# Antibody swaps against a DjlA N-terminal domain protein

The target was a bacterial co-chaperone DjlA N-terminal domain-containing protein.

Target sequence: MIKNLFKKQKKESQNNKNILIIALLVHAAKIDENYTEIEKDIIKKVIMQLNQINLDESEKLLKLAEKKEEESNQIVEFTREIKKYSMEFRLKIIEIIWKIVYSDDTSDIYESNLIRRICGLLYIPDKYNGIIRTKVKNIEKKI

Starting antibody Fv, numbered sequentially along each chain: VH: QVQLVQSGAEVRKPGASVKVSCKASGDSFTNYVVSWVRQAPGQGLEWMGSIATMFGTSAYAQKFQGRVTITADESTSTAYMELSSLRSEDTAIYYCARSVLFFNPSSSWGKGTLVTVSS VL: DIQMTQSPSTLSASIGDRVTITCRASEGVSNSLAWYQQKPGKAPKLLIYKASRLASGAPSRFSGSGSGTDFTLTISSLQPDDFATYYCQQLLARPHTFGGGTKLEIK

The predicted pose of the binder on its target:
Amino acid sequence: MIKNLFKKQKKESQNNKNILIIALLVHAAKIDENYTEIEKDIIKKVIMQLNQINLDESEKLLKLAEKKEEESNQIVEFTREIKKYSMEFRLKIIEIIWKIVYSDDTSDIYESNLIRRICGLLYIPDKYNGIIRTKVKNIEKKI
Amino acid sequence: QVQLVQSGAEVRKPGASVKVSCKASGDSFTNYVVSWVRQAPGQGLEWMGSIATMFGTSAYAQKFQGRVTITADESTSTAYMELSSLRSEDTAIYYCARSVLFFNPSSSWGKGTLVTVSS
Amino acid sequence: DIQMTQSPSTLSASIGDRVTITCRASEGVSNSLAWYQQKPGKAPKLLIYKASRLASGAPSRFSGSGSGTDFTLTISSLQPDDFATYYCQQLLARPHTFGGGTKLEIK
Repeated sequence: MIKNLFKKQKKESQNNKNILIIALLVHAAKIDENYTEIEKDIIKKVIMQLNQINLDESEKLLKLAEKKEEESNQIVEFTREIKKYSMEFRLKIIEIIWKIVYSDDTSDIYESNLIRRICGLLYIPDKYNGIIRTKVKNIEKKI
Repeated sequence: QVQLVQSGAEVRKPGASVKVSCKASGDSFTNYVVSWVRQAPGQGLEWMGSIATMFGTSAYAQKFQGRVTITADESTSTAYMELSSLRSEDTAIYYCARSVLFFNPSSSWGKGTLVTVSS
Repeated sequence: DIQMTQSPSTLSASIGDRVTITCRASEGVSNSLAWYQQKPGKAPKLLIYKASRLASGAPSRFSGSGSGTDFTLTISSLQPDDFATYYCQQLLARPHTFGGGTKLEIK
């Protein structure tokens, strides 16, 4: 009985951190005020992997993350928890953000500045950001 | 390269439970999905379930729902699969397999754990 | 669940042959498809991921093609080391189902 209560509490705390990661991705998708279905699809795939769920359930979690992003005033609310994860994971988050940014075949100064700021808040050196950007841009060209 | 070290062979009676462990060495444990796949003698591969180690979130094939529990212990870099209410049909080699979180299939596999259920 | 059907179930071929193995999904899985090699008494080894991408450490004679429902694993010139059973796996929807396997026997 008590063991199950502690497991439920730990799972809810981890779900809150999960929601913050996804809210950061939603924020990146919204920066140019053009939040597309392609960007939502990218974010749903992230939700599916992190939570080990299929598409239908991922749509419910996306809506929760969208609400959290809308209620938040500061990007630091999202990045504070994420910076505690491994360098490998933080780099994957940056890669996903670049995929979101390049999904509409445009990249502008607002998106580049946001991602550089996120990298700073996540302690990611500029050279890694540049490598990831180039990797993602080359993939998008082939499509 | 990460190595996945699985616990040793097990023999059980029908109706019992078995818990198989899978320890990752050399890497951060939190960035992976660990999947459990079994193979009955002379049969193919069967996906049982998985866990995203960052949050301990698990999924199970419906065939095993209610009998299988997949967990992870971050402090020891170990994933577990527990199968209850064992039947002779559960005699198989049980593999753990690891994939990198997001987009990759399982690139590292344990050597397997033979579980024998004898009537 | 998405069913994965492999054919043939057994294939005999000579060293140097070009070999193809097929895998069909009951529903579209986009490019979320992997191929594995398994030798007797050993764990499976990843060969191909995302339908067509060669895994690190896999020989370049292996290639994959297809998308949606129909997929092919090709060995361009069969070597003695390629005696094994080959499995496809879809990774689009949980459960991540495997095909029934193709046993490749070298004549």

Every structure here, and every gain, loss or tie, was computed rather than measured.

## Heavy-chain F55L/S58E/V100W/L101V

Heavy-chain F55L/S58E/V100W/L101V scored far below the starting design, which served as the reference. In CDR-H2, F55 had rested against target Q14, N18, I21 and L50, while L101 in CDR-H3 had met target Q49 and L50. The other two positions had only grazed the surface. The candidate could not be placed reliably, and no single swap could be blamed.

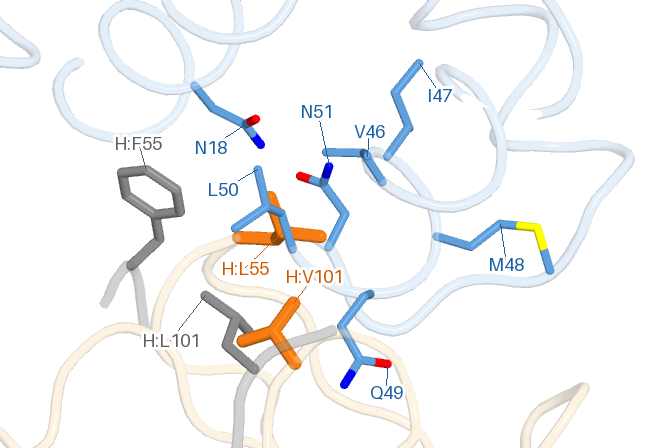
Heavy-chain F55L/L101V laid onto the earlier pose near target N18, Q49 and L50, with old side chains gray, new ones orange and target residues blue. Here and below, any dashes link polar atoms that lie close in one sampled model; the text follows the consensus of the predictions, so the two can differ.

## Heavy-chain F102Q

On its own, heavy-chain F102Q badly underperformed the reference in silico. This CDR-H3 ring had lain against target V46, Q49, L50, K92 and I96, a largely hydrophobic helical patch. With glutamine, no dependable complex emerged, probably because a polar amide covered that surface poorly.

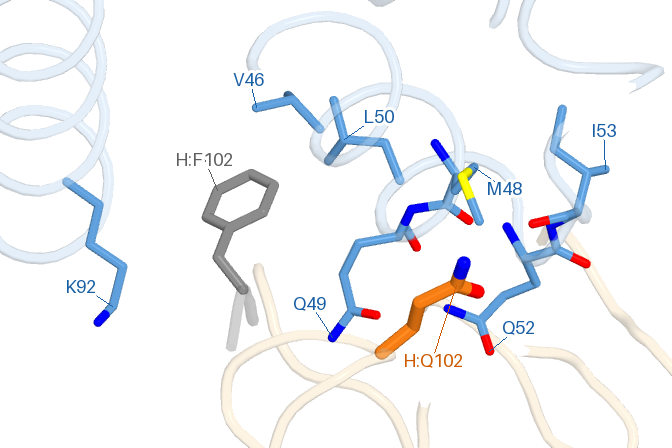
Heavy-chain F102Q overlaid on the earlier pose beside target V46, Q49, L50 and K92.

## Heavy-chain M54E/F103R, light-chain A93N

Combining heavy-chain M54E/F103R with light-chain A93N gave a candidate that scored far below the reference. Heavy-chain M54 had touched target Y85 and F89, whereas the other two residues had been marginal. A carboxylate beside those rings may have been costly, but the swaps came together and their placement was uncertain.

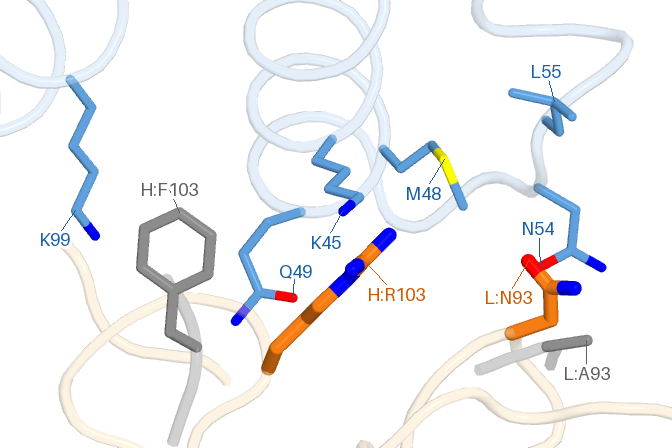
Heavy-chain F103R and light-chain A93N on the earlier pose, with target N54, L55 and K99.

## Heavy-chain V33N/M54V/F55N

Heavy-chain V33N/M54V/F55N outperformed the start in silico and became the reference. In CDR-H1, N33 replaced valine's packing against target Q49 and Q52 with a hydrogen bond to Q52. Heavy-chain V54 retained the contacts with target Y85 and F89. Heavy-chain N55 hydrogen-bonded to target N18 and the L50 backbone, while heavy-chain T57 lost its bond to that backbone. The polar pairings may have offset the missing ring, though no swap was isolated.

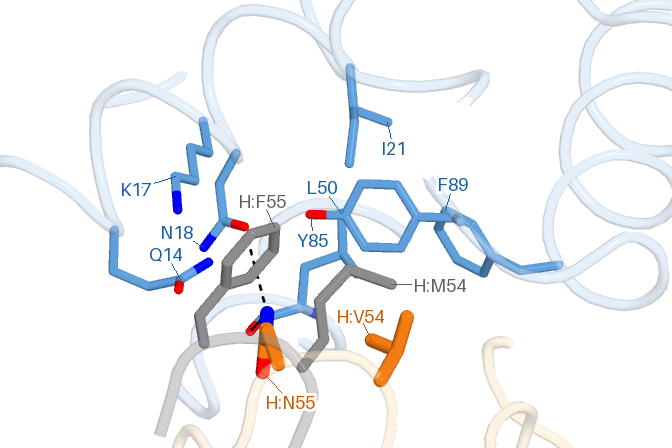
Heavy-chain M54V/F55N among target Q14, N18, L50, Y85 and F89.

## Heavy-chain A52D/V100Y/L101Q, light-chain L92Y

With heavy-chain A52D/V100Y/L101Q and light-chain L92Y, the candidate fell far below the new reference. Heavy-chain A52 had sat against target Q52, and heavy-chain L101 against target Q49 and F89; the other two had hardly reached the target. Making two nonpolar contact residues charged or polar was a plausible cause, but there was no trustworthy complex to inspect.

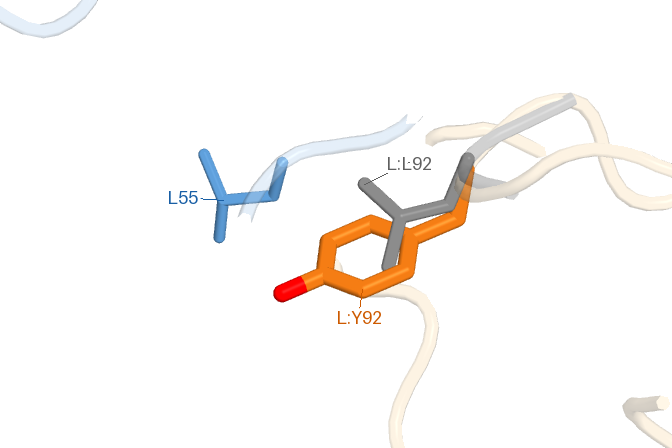
Light-chain L92Y superimposed on the earlier pose near target L55.

## Heavy-chain N55F

The reversion heavy-chain N55F scored far below the reference. It removed the amide that had bonded to target N18 and the L50 backbone, and the binding mode became uncertain. Phenylalanine had fitted here at the start, so the trouble likely depended on its surroundings, now including heavy-chain N33 and V54.

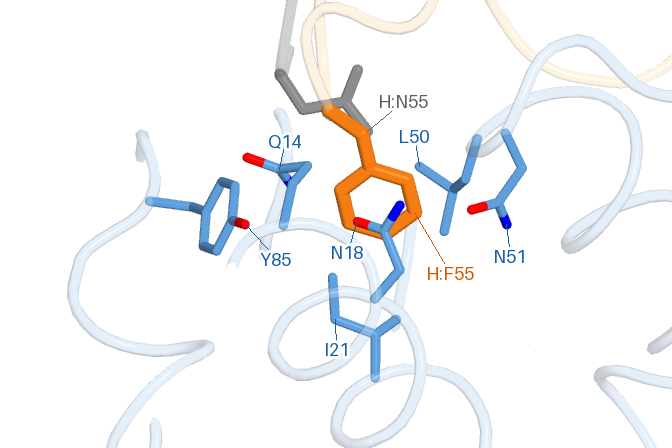
Heavy-chain N55F set on the earlier pose beside target Q14, N18, I21 and L50.

## Light-chain R94F

Light-chain R94F scored above the reference and was carried forward. The CDR-L3 arginine had leaned on target Q52 and hydrogen-bonded to the target's I53 backbone. Phenylalanine instead lay across target Q52, I53 and N54, keeping its own backbone bond to N54. Broader packing on this loop apparently outweighed the losses, which included the bond from heavy-chain N55 to target N18.

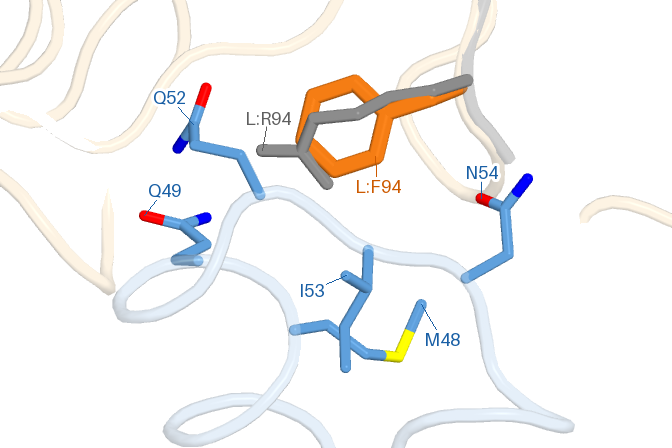
Light-chain R94F alongside target Q52, I53 and N54.

## Heavy-chain V54M

Heavy-chain V54M underperformed in silico by a wide margin. Methionine kept valine's contacts with target Y85 and F89 and also reached I21 and L50. Elsewhere, heavy-chain F103 gained a backbone bond to target Q49, but heavy-chain N31 stopped packing against target E88, and light-chain K50 approached the similarly charged target K99. Those shifts may have hurt, though they did not readily explain so large a drop.

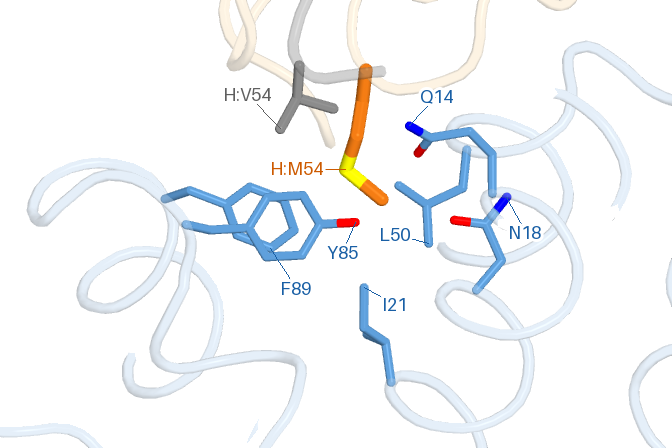
Heavy-chain V54M with target I21, L50, Y85 and F89.

## Light-chain F94M

Light-chain F94M scored about level with the reference, so phenylalanine stayed. Methionine covered the same target residues, Q52, I53 and N54, and preserved the backbone bond. A sizeable nonpolar side chain seemed sufficient, aromatic or not.

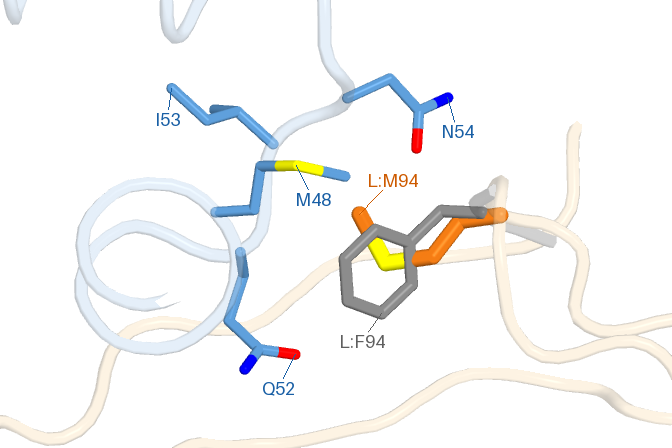
Light-chain F94M next to target Q52, I53 and N54.

## Heavy-chain N55F, light-chain L92Y/A93N

Together, heavy-chain N55F and light-chain L92Y/A93N roughly tied the reference and were not adopted. Heavy-chain F55 spread over target Q14, N18, I21, L50 and Y85, and heavy-chain T57 took back the bond to the target's L50 backbone. Light-chain 92 and 93, previously peripheral, engaged target L55: tyrosine by packing, asparagine by bonding to its backbone. These contacts, or light-chain F94, may have made the reversion tolerable this time.

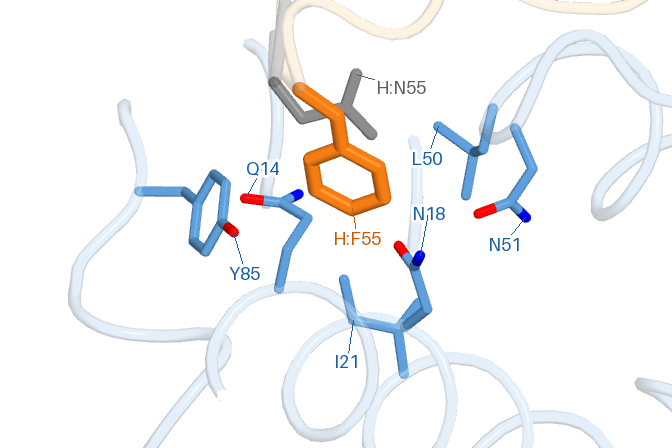
Heavy-chain N55F amid target Q14, N18, I21, L50 and Y85.

## Heavy-chain S28F/T57N/F102I/F103L

Heavy-chain S28F/T57N/F102I/F103L made little difference in silico, and the reference stood. Heavy-chain F28 traded a hydrogen bond to target E88 for packing against E88 and L91, while heavy-chain N57 bonded to the target's L50 backbone. In CDR-H3, L103 moved from target K92 and K99 to K45. Heavy-chain I102 covered less than the ring had but still reached target V46 and I96, perhaps explaining why isoleucine was tolerated, in this company, where glutamine had not been.

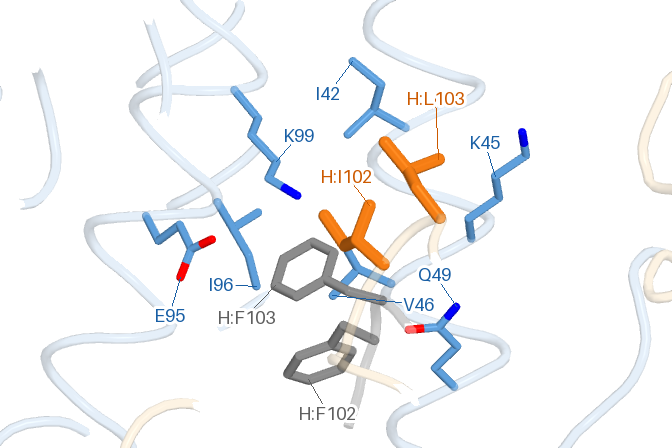
Heavy-chain F102I/F103L with target K45, V46, Q49, I96 and K99.

## Heavy-chain T30V/A52I/V54A/F102G

The candidate carrying heavy-chain T30V/A52I/V54A/F102G scored far below the reference. Glycine removed the side chain covering the target patch around V46, L50 and I96, my main suspect. However, the hydroxyl of heavy-chain T30, a residue bonded to target S86, also went, and the side chains facing target Q52 and Y85 changed size. No credible complex was obtained.

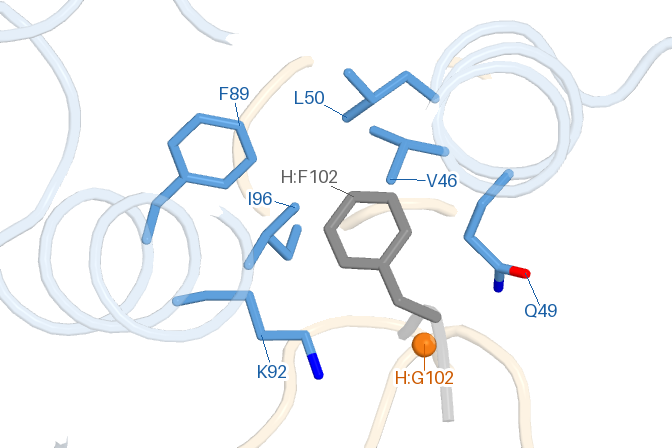
Heavy-chain F102G mapped onto the earlier pose near target V46, L50, F89 and I96.

## Light-chain F94N

Light-chain F94N underperformed the reference in silico. Asparagine kept the backbone bond to target N54 and added a bond to the target's Q52 backbone, but gave up the packing across that loop. Given the methionine result, nonpolar coverage appeared more valuable here than another hydrogen bond.

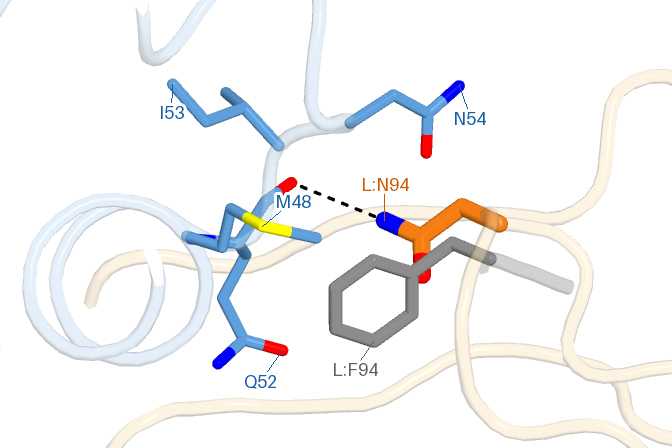
Light-chain F94N beside target Q52, I53 and N54.

## Heavy-chain N33I/N55F, light-chain L92Y/A93N

Heavy-chain N33I/N55F with light-chain L92Y/A93N scored above the reference and replaced it. Heavy-chain F55 lay against target N18, I21, L50 and Y85, heavy-chain T57 regained its bond to target L50, and both light-chain swaps again engaged target L55.

Without heavy-chain N33I, the same swaps had only tied the same reference, so isoleucine made the difference in this setting. Its contacts did not show why: it lost the hydrogen bond to target Q52 and merely brushed Q49 and Q52.

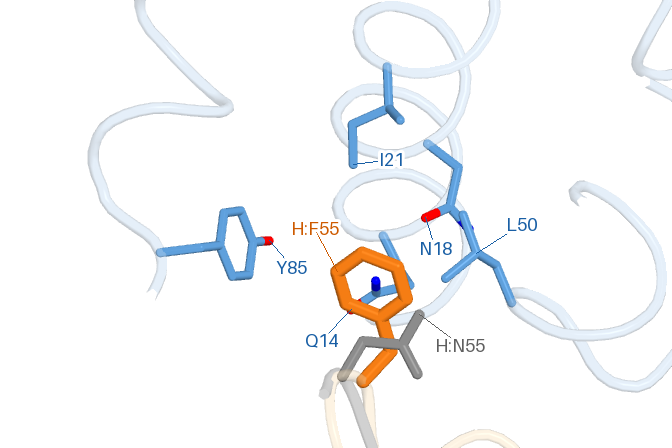
Heavy-chain N55F facing target N18, I21, L50 and Y85.

## Heavy-chain V54M with I33 and F55 present

This time heavy-chain V54M scored on a par with the reference, and valine was retained. Both side chains met target Y85 and F89. Methionine no longer extended to target I21 and L50, now covered by heavy-chain F55, suggesting that its earlier penalty had depended on its neighbours.

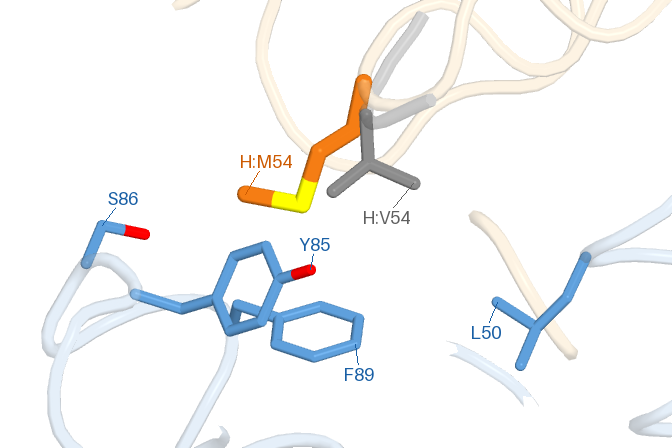
Heavy-chain V54M near target L50, Y85, S86 and F89.

## Heavy-chain L101F

Heavy-chain L101F scored below the reference. Leucine had contacted target F89, whereas phenylalanine met target K99 with the antibody sitting differently. The larger, stiffer ring may not have fitted the original arrangement.

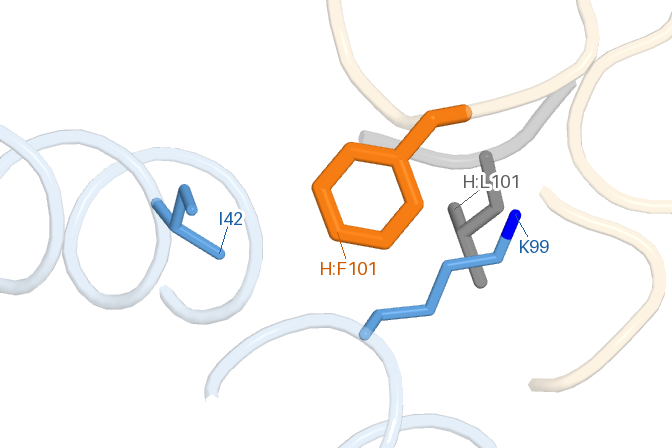
Heavy-chain L101F with target I42 and K99, the old binder laid onto the new pose.

## Light-chain S32N

Light-chain S32N was essentially neutral in silico and was not kept. Either side chain at this CDR-L1 position only skimmed target K45, so there was probably little to gain or lose.

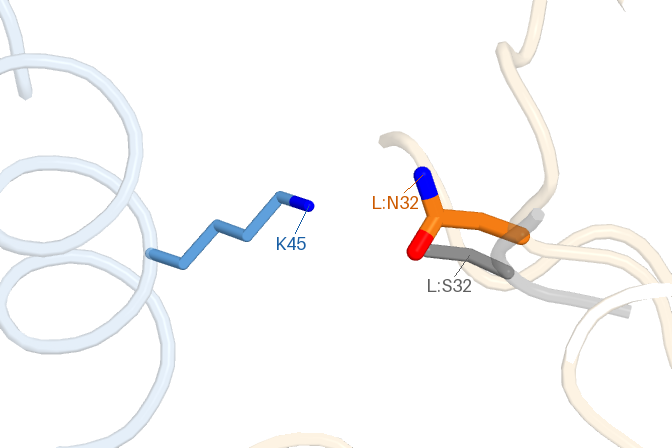
Light-chain S32N near target K45.

## Heavy-chain V33I/M54V, light-chain L92Y/A93N/R94F

The best design came from the candidate combining heavy-chain N33I/N55F with light-chain L92Y/A93N. It inherited heavy-chain V54 and light-chain F94, scored far above the start, and had a confidently predicted interface.

Final sequence: VH: QVQLVQSGAEVRKPGASVKVSCKASGDSFTNYIVSWVRQAPGQGLEWMGSIATVFGTSAYAQKFQGRVTITADESTSTAYMELSSLRSEDTAIYYCARSVLFFNPSSSWGKGTLVTVSS VL: DIQMTQSPSTLSASIGDRVTITCRASEGVSNSLAWYQQKPGKAPKLLIYKASRLASGAPSRFSGSGSGTDFTLTISSLQPDDFATYYCQQLYNFPHTFGGGTKLEIK

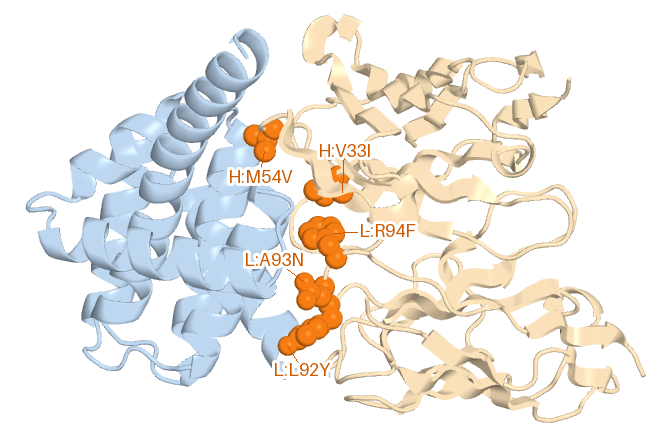
The whole final complex, with the target pale blue, the binder pale orange and side chains that differ from the start as orange spheres.

The predictions favored a substantial hydrophobic side chain at heavy-chain 102, over target V46 and I96. Phenylalanine served, and isoleucine was tolerated alongside other swaps. They also favored phenylalanine or methionine at light-chain 94, across the target's Q52 to N54 loop, and leucine over phenylalanine at heavy-chain 101.

Other preferences came as a set: heavy-chain V54 against target Y85 and F89, heavy-chain F55 against target I21 and L50, heavy-chain I33 near target Q52, and light-chain Y92 and N93 at target L55. Hydrogen bonds from heavy-chain N31, S50 and T57 to target E88, Q52 and the L50 backbone, respectively, accompanied this packing.

The predictions disfavored glutamine at heavy-chain 102, arginine or asparagine at light-chain 94 and, less certainly, glycine at heavy-chain 102 or acidic residues in CDR-H2. Swaps at heavy-chain 54 and 55 had to be judged in context, since the same change could be very costly in one background and tolerated in another.